Substitutions in an antibody Fv against a nucleotidyltransferase domain-containing protein

The target was a nucleotidyltransferase domain-containing protein from Hyphomicrobiales.

Target sequence: MIVTVAERKSEEAARRSAAVAAVVAELRDHARRLGGRYILHGSAARGAMRYDSDVDLVLDFPSAAEGEAWRFAEKACHRHRLPCDILPLAMTEGRFRARLEAEGVVLS

Starting Fv, numbered sequentially along each chain: VH: EVQLVESGGSVVQPGRALRLSCAASGITFKRYIMYWVRQAPGKGLEWLGVINRKGRFQYYADSVKGRFTISRDNSKNTLYLQMNSLRIEDTAVYYCAKYASDIDADNNALDVWGQGTTVTVSS VL: QSVLTQPRSVSGSPGQSVTISCTGTSSDVGSDLPVSWYQQHPGKAPKFMIYDTSKRPSGVPDRFSGSKSGNTASLIISGLQAEDEADYYCSSFENPFQIVFGGGTQLTVL

Folding the sequences together gives this model.
Amino acid sequence: MIVTVAERKSEEAARRSAAVAAVVAELRDHARRLGGRYILHGSAARGAMRYDSDVDLVLDFPSAAEGEAWRFAEKACHRHRLPCDILPLAMTEGRFRARLEAEGVVLS
Amino acid sequence: EVQLVESGGSVVQPGRALRLSCAASGITFKRYIMYWVRQAPGKGLEWLGVINRKGRFQYYADSVKGRFTISRDNSKNTLYLQMNSLRIEDTAVYYCAKYASDIDADNNALDVWGQGTTVTVSS
Amino acid sequence: QSVLTQPRSVSGSPGQSVTISCTGTSSDVGSDLPVSWYQQHPGKAPKFMIYDTSKRPSGVPDRFSGSKSGNTASLIISGLQAEDEADYYCSSFENPFQIVFGGGTQLTVL
């Protein structure tokens, strides 16, 4: 069966949306175990995944747990074939930090 | 084969600027966190800074913060280090290095290094 | 601020074993944070030798091994050979944006 470019992009966007839901569930559970928070932002947080959208995450964990939180999130995204971009909360500032605080979705 | 090749090192006077490049091949460059590390003559390895996969966020060692800027062009598979206000103590071999992409999350390492490019800051 | 302390130098004869230590605070090495090791010959780039405290990448001889006890990681080189004469660095990652290197250890093969 031949599929158009537009149909392939629509199918991938739907796949990524479903994959985000699975990743979010895993991240909520892991955050509770580690005693911290994942903060989802960007397209995934708005429910507006496109065929080329990444999962954008900010980590808010105690320093000792930050490495494990990072590695877990990378593994989860990789298993679901989702590109991810991860940043510790401490590295956020200015307008980005304000937008994150206003519009970010806390996963805990 | 995966390769990182630095270029742009030269001899410059204090207070000048210099831009280093790191060309990547054999990998999907945009998927990797990248690093700059330097080594002064007879000294150990000094981490300078890191840039995320998309190039939106960078973090720097205190010794270079405010003077050095890391950037990347994922369409050209190239990492950059812009060095401003160079000082004699910036004299070193400059390496780029790649974060090991480990789906097992156990492989926190810099698995590929370039050969280095030498920067000499002298009057 | 994390600090990884290594001895300045160690030495051994061919065929012997040497151990290079890497000591940090409990928040660096003594916690669950993995340690990696790099070998650097004079004039050459560092070479990736050990990851996740004790695992070897493909192509690294099994006479190189790693371990950790308390807040000290160790690189053990058995069956010492002349080409093992190099500088060795440990490193620990709290996360990819917070990397620390040890000061390096010069290994001399007598």

All structures and effects described here were computed from predicted interfaces, not measured.

The first step combined VH F57L and VH A105D and was predicted to impair binding. VH Phe57 had rested against the target's Leu87 and Phe96, while VH Ala105 lay against target Arg71 and Lys75, hydrogen bonding to the arginine through its backbone. The variant could not be placed reliably, so its contacts offered no explanation. The starting design remained the parent.

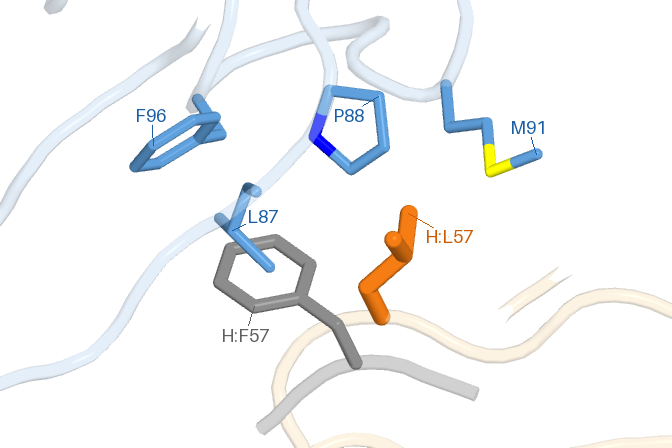
VH F57L beside target Leu87, Pro88, Met91 and Phe96, with the old side chain gray, the new one orange and target residues blue. Each close-up shows one of several predicted models, with close polar atoms joined by dashes; the text follows the consensus of the predictions, so the two can differ.

With VL L33H and VL E94L, the modelled interface improved, and this variant became the parent. VL His33 grazed the target's Gly67, where leucine had made no lasting contact, and VL Leu94 brushed that glycine much as glutamate had. VH Ala105 lost contact with target Lys75. Removing a negative charge near the target's Glu66 and Glu68 may have helped, but these faint contacts did not explain the gain.

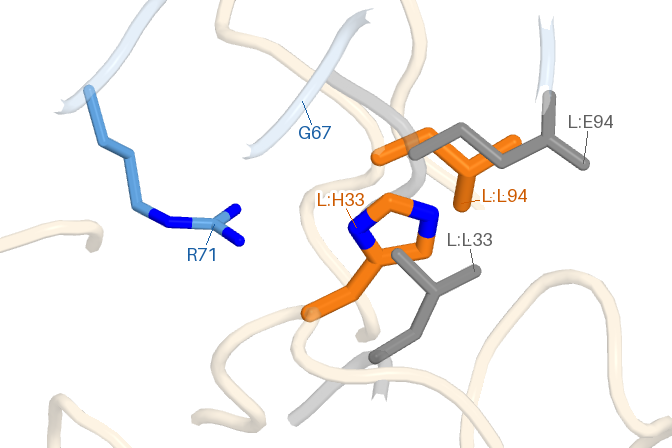
VL E94L and L33H with target Gly67 and Arg71.

Next came VH Y59F, VL P96N and VL F97L, which were predicted to impair binding and were dropped. VH Phe59 kept the tyrosine's contact with target Met91 and added Leu87, which the smaller VL Leu97 no longer reached. VL Asn96 still met target Trp70, and VL Asp32 gained a hydrogen bond to the backbone of target Glu68. However, VL Asn95 lost its hydrogen bond to target Glu66 and its contact with Trp70. Replacing the rigid proline may have unsettled this neighbor.

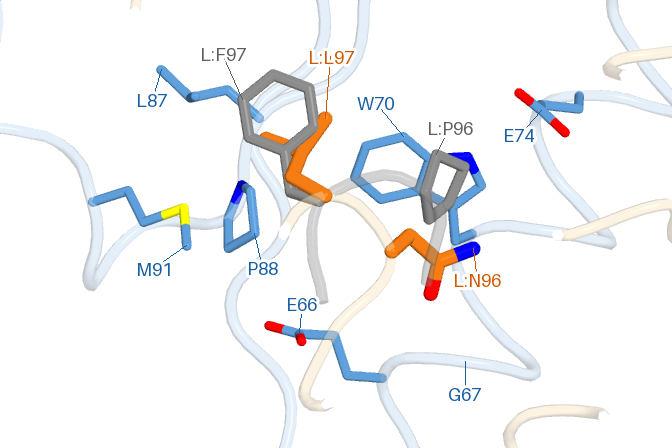
VL F97L and P96N near target Glu66, Trp70, Leu87 and Met91.

The modelled interface also deteriorated with VH F57Q and VL F93G, leaving the parent unchanged. VH Gln57 still reached target Leu87 but not Phe96, and a polar amide probably suited this hydrophobic patch less than an aromatic ring did. VL position 93 made no persistent target contact in either form, though glycine could have loosened its loop.

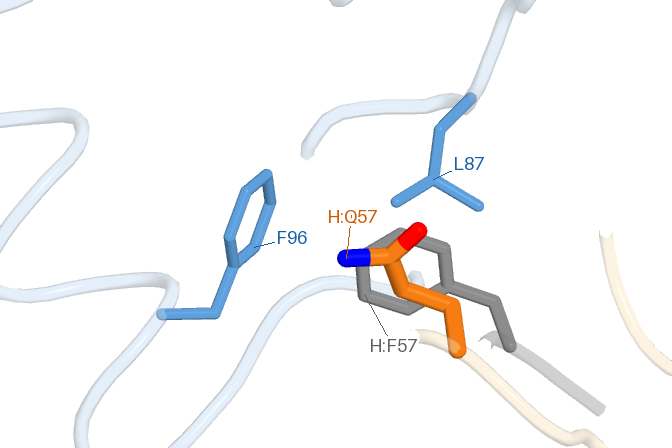
VH F57Q with target Leu87 and Phe96.

VL N95D, tried alone, was predicted to impair binding severely and was discarded. The asparagine had hydrogen bonded to the target's Glu66 and leaned on Trp70. Aspartate lost the bond and only skimmed the tryptophan, and a salt bridge between VH Lys54 and target Asp54 also disappeared. Although the two side chains are similar in shape, aspartate lacks the amide hydrogen donor and would be expected to repel the glutamate.

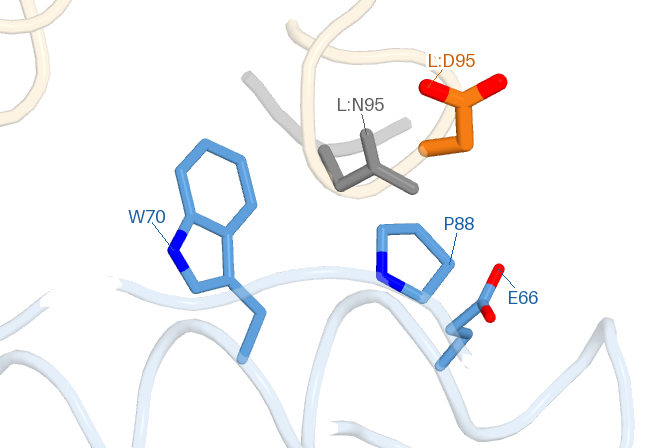
VL N95D with target Glu66, Trp70 and Pro88.

A step combining VH R31D, VH I103D and VL P34G left predicted binding about the same and was not kept. VH position 31 had no stable target contact before or after, VH Asp103 grazed target His78 as isoleucine had, and VL Gly34 gave up only a faint touch on target Arg71. These positions apparently contributed little in this parent.

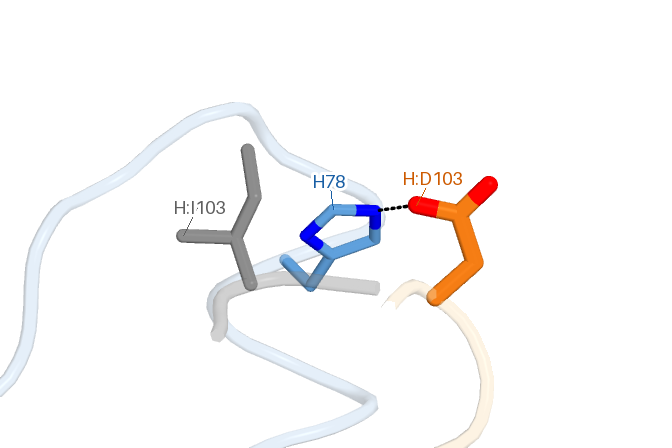
VH I103D beside target His78, with the old binder laid onto the new pose.

The single substitution VH S101F was predicted to improve binding and gave a new parent. Serine had made no lasting contact, whereas the phenylalanine ring lay against the target's Glu74 and His78, on one face of a helix. VH Tyr99 also gained a hydrogen bond to Glu74. The larger side chain probably filled unused space and may have helped position the tyrosine.

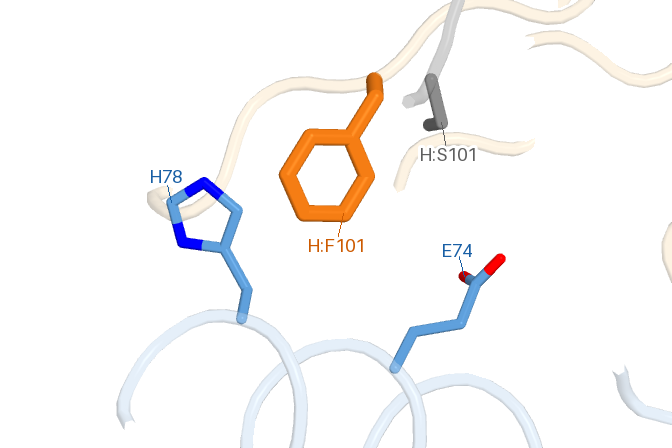
VH S101F with target Glu74 and His78.

When VH R53P, D102S and D106E were introduced together, the modelled interface deteriorated, so the parent stood. VH Arg53 had formed a salt bridge with target Glu74 and a hydrogen bond to the backbone of Cys84; proline simply rested on target Asp85. VH Glu106 kept the aspartate's salt bridge to target Lys75 but not the one to Arg71, and VH position 102 stayed out of contact. VH Tyr99 lost its bond to Glu74, and VH Arg31 met target Pro83 while approaching the positively charged Arg16. The cost could not be assigned to one substitution.

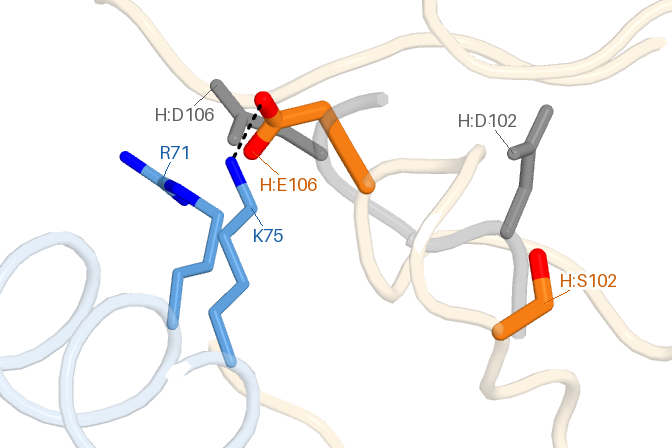
VH D106E and D102S with target Arg71 and Lys75.

VH R53N, VH D106E and VL P96V together had little net effect on the modelled interface and were not carried forward. The Fv settled in a different position. VH Asn53 kept the bond to the target's Cys84 backbone, while VH Arg31 took over the salt bridge to Glu74. VL Val96 retained target Trp70, added Pro88 and bonded to Glu66 through its backbone. Against these gains, VH Glu106 traded the aspartate's salt bridges for an unfavorable approach to target Glu68, and the links from VH Lys54 to target Asp56 and VH Tyr99 to Glu74 broke. Gains and losses seemed to cancel.

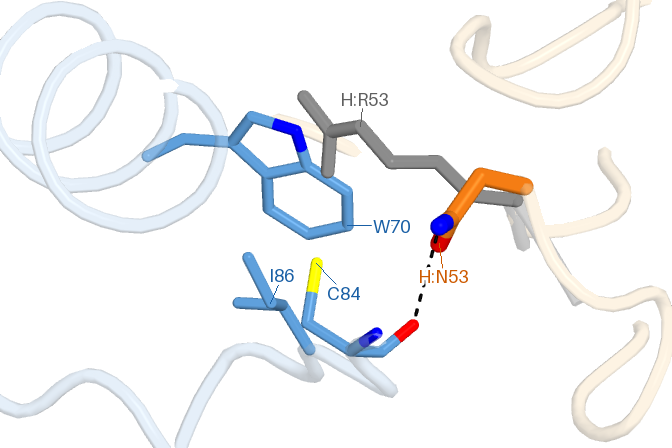
VH R53N with target Trp70, Cys84 and Ile86, the old binder laid onto the new pose.

The combination of VH Y99I, VL D32M and VL P96G was predicted to impair binding greatly and was dropped. VH Ile99 met target Trp70 but could not replace the tyrosine's hydrogen bond to Glu74. VL Met32 removed a negative charge near target Glu68 without making a contact of its own, and VL Gly96 only brushed the tryptophan that proline had rested on. The Fv moved, and VL Asn95 lost both Glu66 and Trp70. Disturbing the VH and VL contacts at once probably outweighed any relief of repulsion.

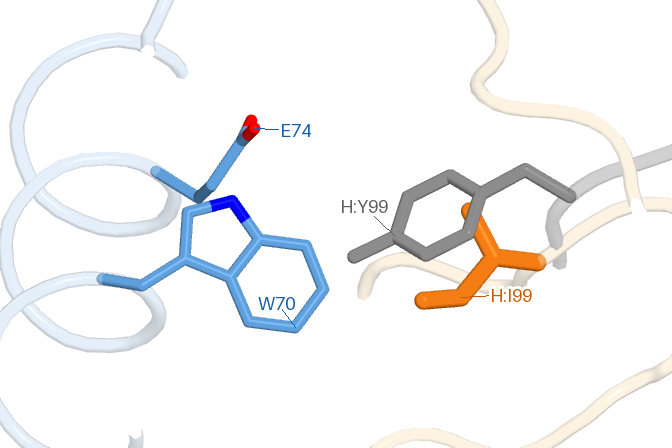
VH Y99I with target Trp70 and Glu74.

With VH Y59I and VH F101Y, the modelled interface deteriorated, and neither was retained. VH Ile59 still met target Met91, but VH Tyr101 only grazed Glu74 and His78, where phenylalanine had sat closely. The binder shifted, bringing VH Ile103 against target Glu74 and Lys75 while separating VH Phe57 from Phe96, VH Tyr99 from its bond to Glu74, and VH Asp106 from its bridge to Lys75. The added hydroxyl may have fitted poorly, though the isoleucine could also have caused the movement.

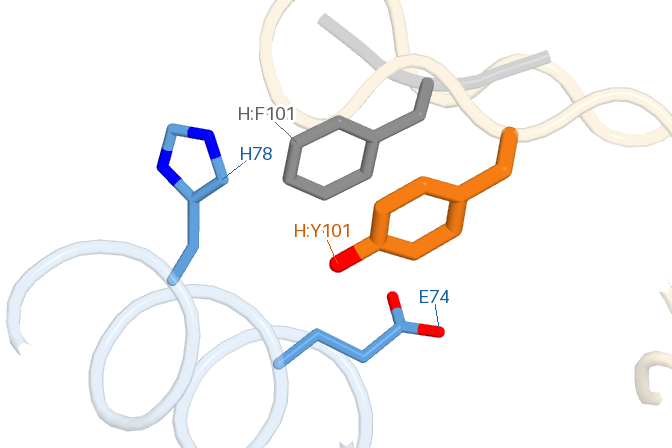
VH F101Y with target Glu74 and His78.

On its own, VH Y99D was predicted to impair binding sharply, and the parent was kept. The tyrosine had both lain against target Glu74 and hydrogen bonded to it, whereas aspartate made no lasting contact. VH Asp106 also lost close contact with target Arg71, and VL Asn95 with Trp70. Like the earlier isoleucine, aspartate lacked the reach and the hydroxyl to engage Glu74, which suggested that these features mattered.

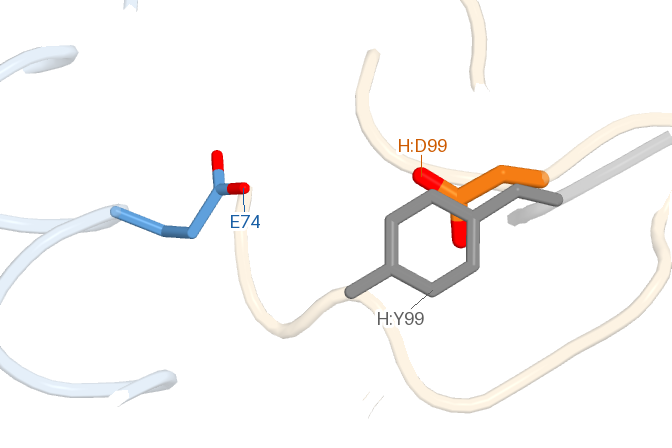
VH Y99D with target Glu74.

The following step, VH A100Y, VH N108F and VL F97L, was predicted to improve binding and supplied the next parent. VH Asn108 had only skimmed target Arg71, but phenylalanine lay against both Arg71 and Trp70, surfaces well suited to an aromatic ring. VH position 100 remained out of contact. VL Leu97 again kept target Trp70 and Met91 while giving up Leu87, and VH Ile103 gained contact with target Lys75. VH Phe108 was the most plausible contributor, but it was never tested alone.

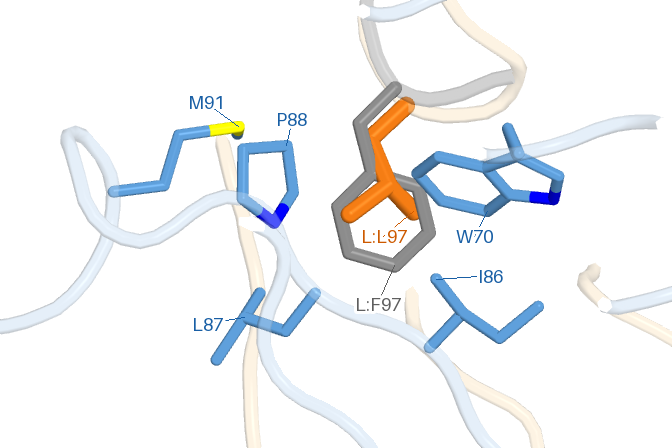
VL F97L with target Trp70, Ile86, Leu87, Pro88 and Met91.

Reversing a charge with VH K54E left predicted binding essentially unchanged, and it was not adopted. The lysine had lain against the target's Asp54 and Asp85 and formed a salt bridge with Asp56. Glutamate put a negative charge near Asp56 and Asp85, although its backbone hydrogen bonded to the latter. That bond may have offset some repulsion, but the contacts did not fully account for this tolerance.

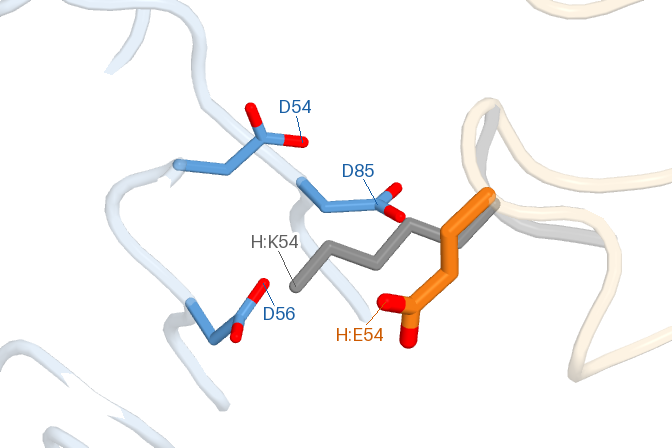
VH K54E with target Asp54, Asp56 and Asp85.

VH R53N, now tried alone, also made no clear difference to the modelled interface, so the parent stayed. Asparagine gave up the salt bridge to target Glu74, but kept the hydrogen bond to the Cys84 backbone and settled against Asp85. VH Phe101 also reached target Lys75. The arginine's salt bridge therefore seemed replaceable.

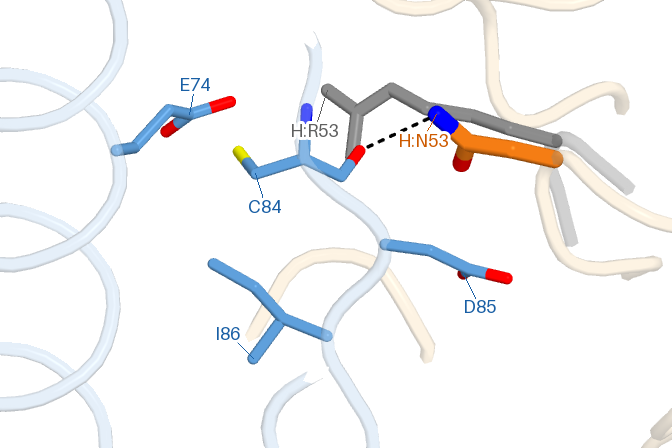
VH R53N with target Glu74, Cys84, Asp85 and Ile86.

The modelled interface deteriorated greatly with VH I33A, VH Y59A and VL L97G, which were discarded. VH Ala33 lost a faint contact with target Trp70, VH Ala59 hardly reached Met91, and VL Gly97 left Met91 and only grazed Trp70. VL Asn95 also lost the tryptophan, and VH Arg53 switched its salt bridge from target Glu74 to Asp54. New contacts from VL Phe93 to Trp70 and the VL Asp32 backbone to Arg71 did not compensate. Shrinking these side chains together probably left the hydrophobic surface poorly covered.

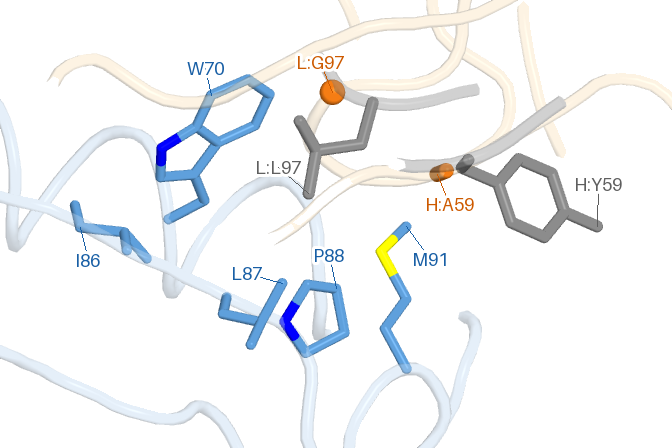
VL L97G and VH Y59A near target Trp70, Leu87 and Met91.

VH R31F, R53P and I103E left predicted binding roughly level with the parent and were not kept. VH Phe31 gained a contact with target Pro83, while VH Pro53 lost the arginine's polar bonds and only brushed Cys84 and Asp85. VH Glu103 retained target His78 but not Lys75, which VH Phe101 now reached. New packing may have balanced the lost bonds, and proline at VH position 53 was evidently tolerable in this setting.

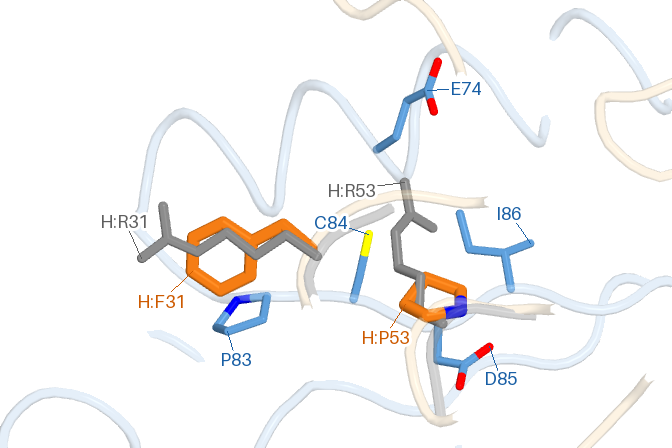
VH R53P and R31F near target Glu74, Pro83, Cys84 and Asp85.

The best design was thus the last parent, carrying VH A100Y, S101F and N108F with VL L33H, E94L and F97L. Its interface was modelled with confidence, and it was predicted to bind far better than the starting Fv.

Final sequence: VH: EVQLVESGGSVVQPGRALRLSCAASGITFKRYIMYWVRQAPGKGLEWLGVINRKGRFQYYADSVKGRFTISRDNSKNTLYLQMNSLRIEDTAVYYCAKYYFDIDADNFALDVWGQGTTVTVSS VL: QSVLTQPRSVSGSPGQSVTISCTGTSSDVGSDHPVSWYQQHPGKAPKFMIYDTSKRPSGVPDRFSGSKSGNTASLIISGLQAEDEADYYCSSFLNPLQIVFGGGTQLTVL

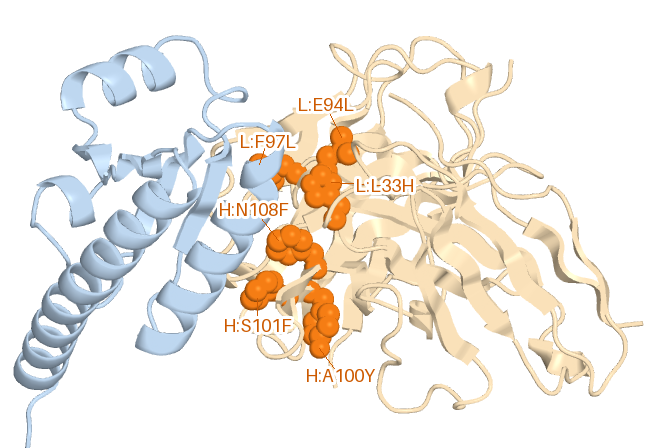
The final complex, with the target pale blue, the binder pale orange and side chains that differ from the start as orange spheres.

The predictions favored a binder that covered the target's helix from Glu66 to His78 and the nonpolar patch of Leu87, Met91 and Phe96. The clearest preferences, each from a single substitution, were a neutral hydrogen bond donor at VL Asn95 facing Glu66, tyrosine at VH 99 reaching Glu74, and phenylalanine at VH 101 against the same helix. Combined substitutions suggested value in an aromatic ring at VH 108 against Trp70 and Arg71, rings at VH 57 and 59 over the nonpolar patch, and leucine or phenylalanine at VL 97 between Trp70 and Met91. VH Asp106 and VL Asp32 complemented the target's Lys75 and Arg71 in the final model, while VH 31, 53, 54 and 103 appeared more forgiving. The predictions argued against aspartate at VL 95 or VH 99, against changes that pulled VL Asn95 away from Glu66 and Trp70, and against stripping bulk from the side chains around Trp70 and Met91.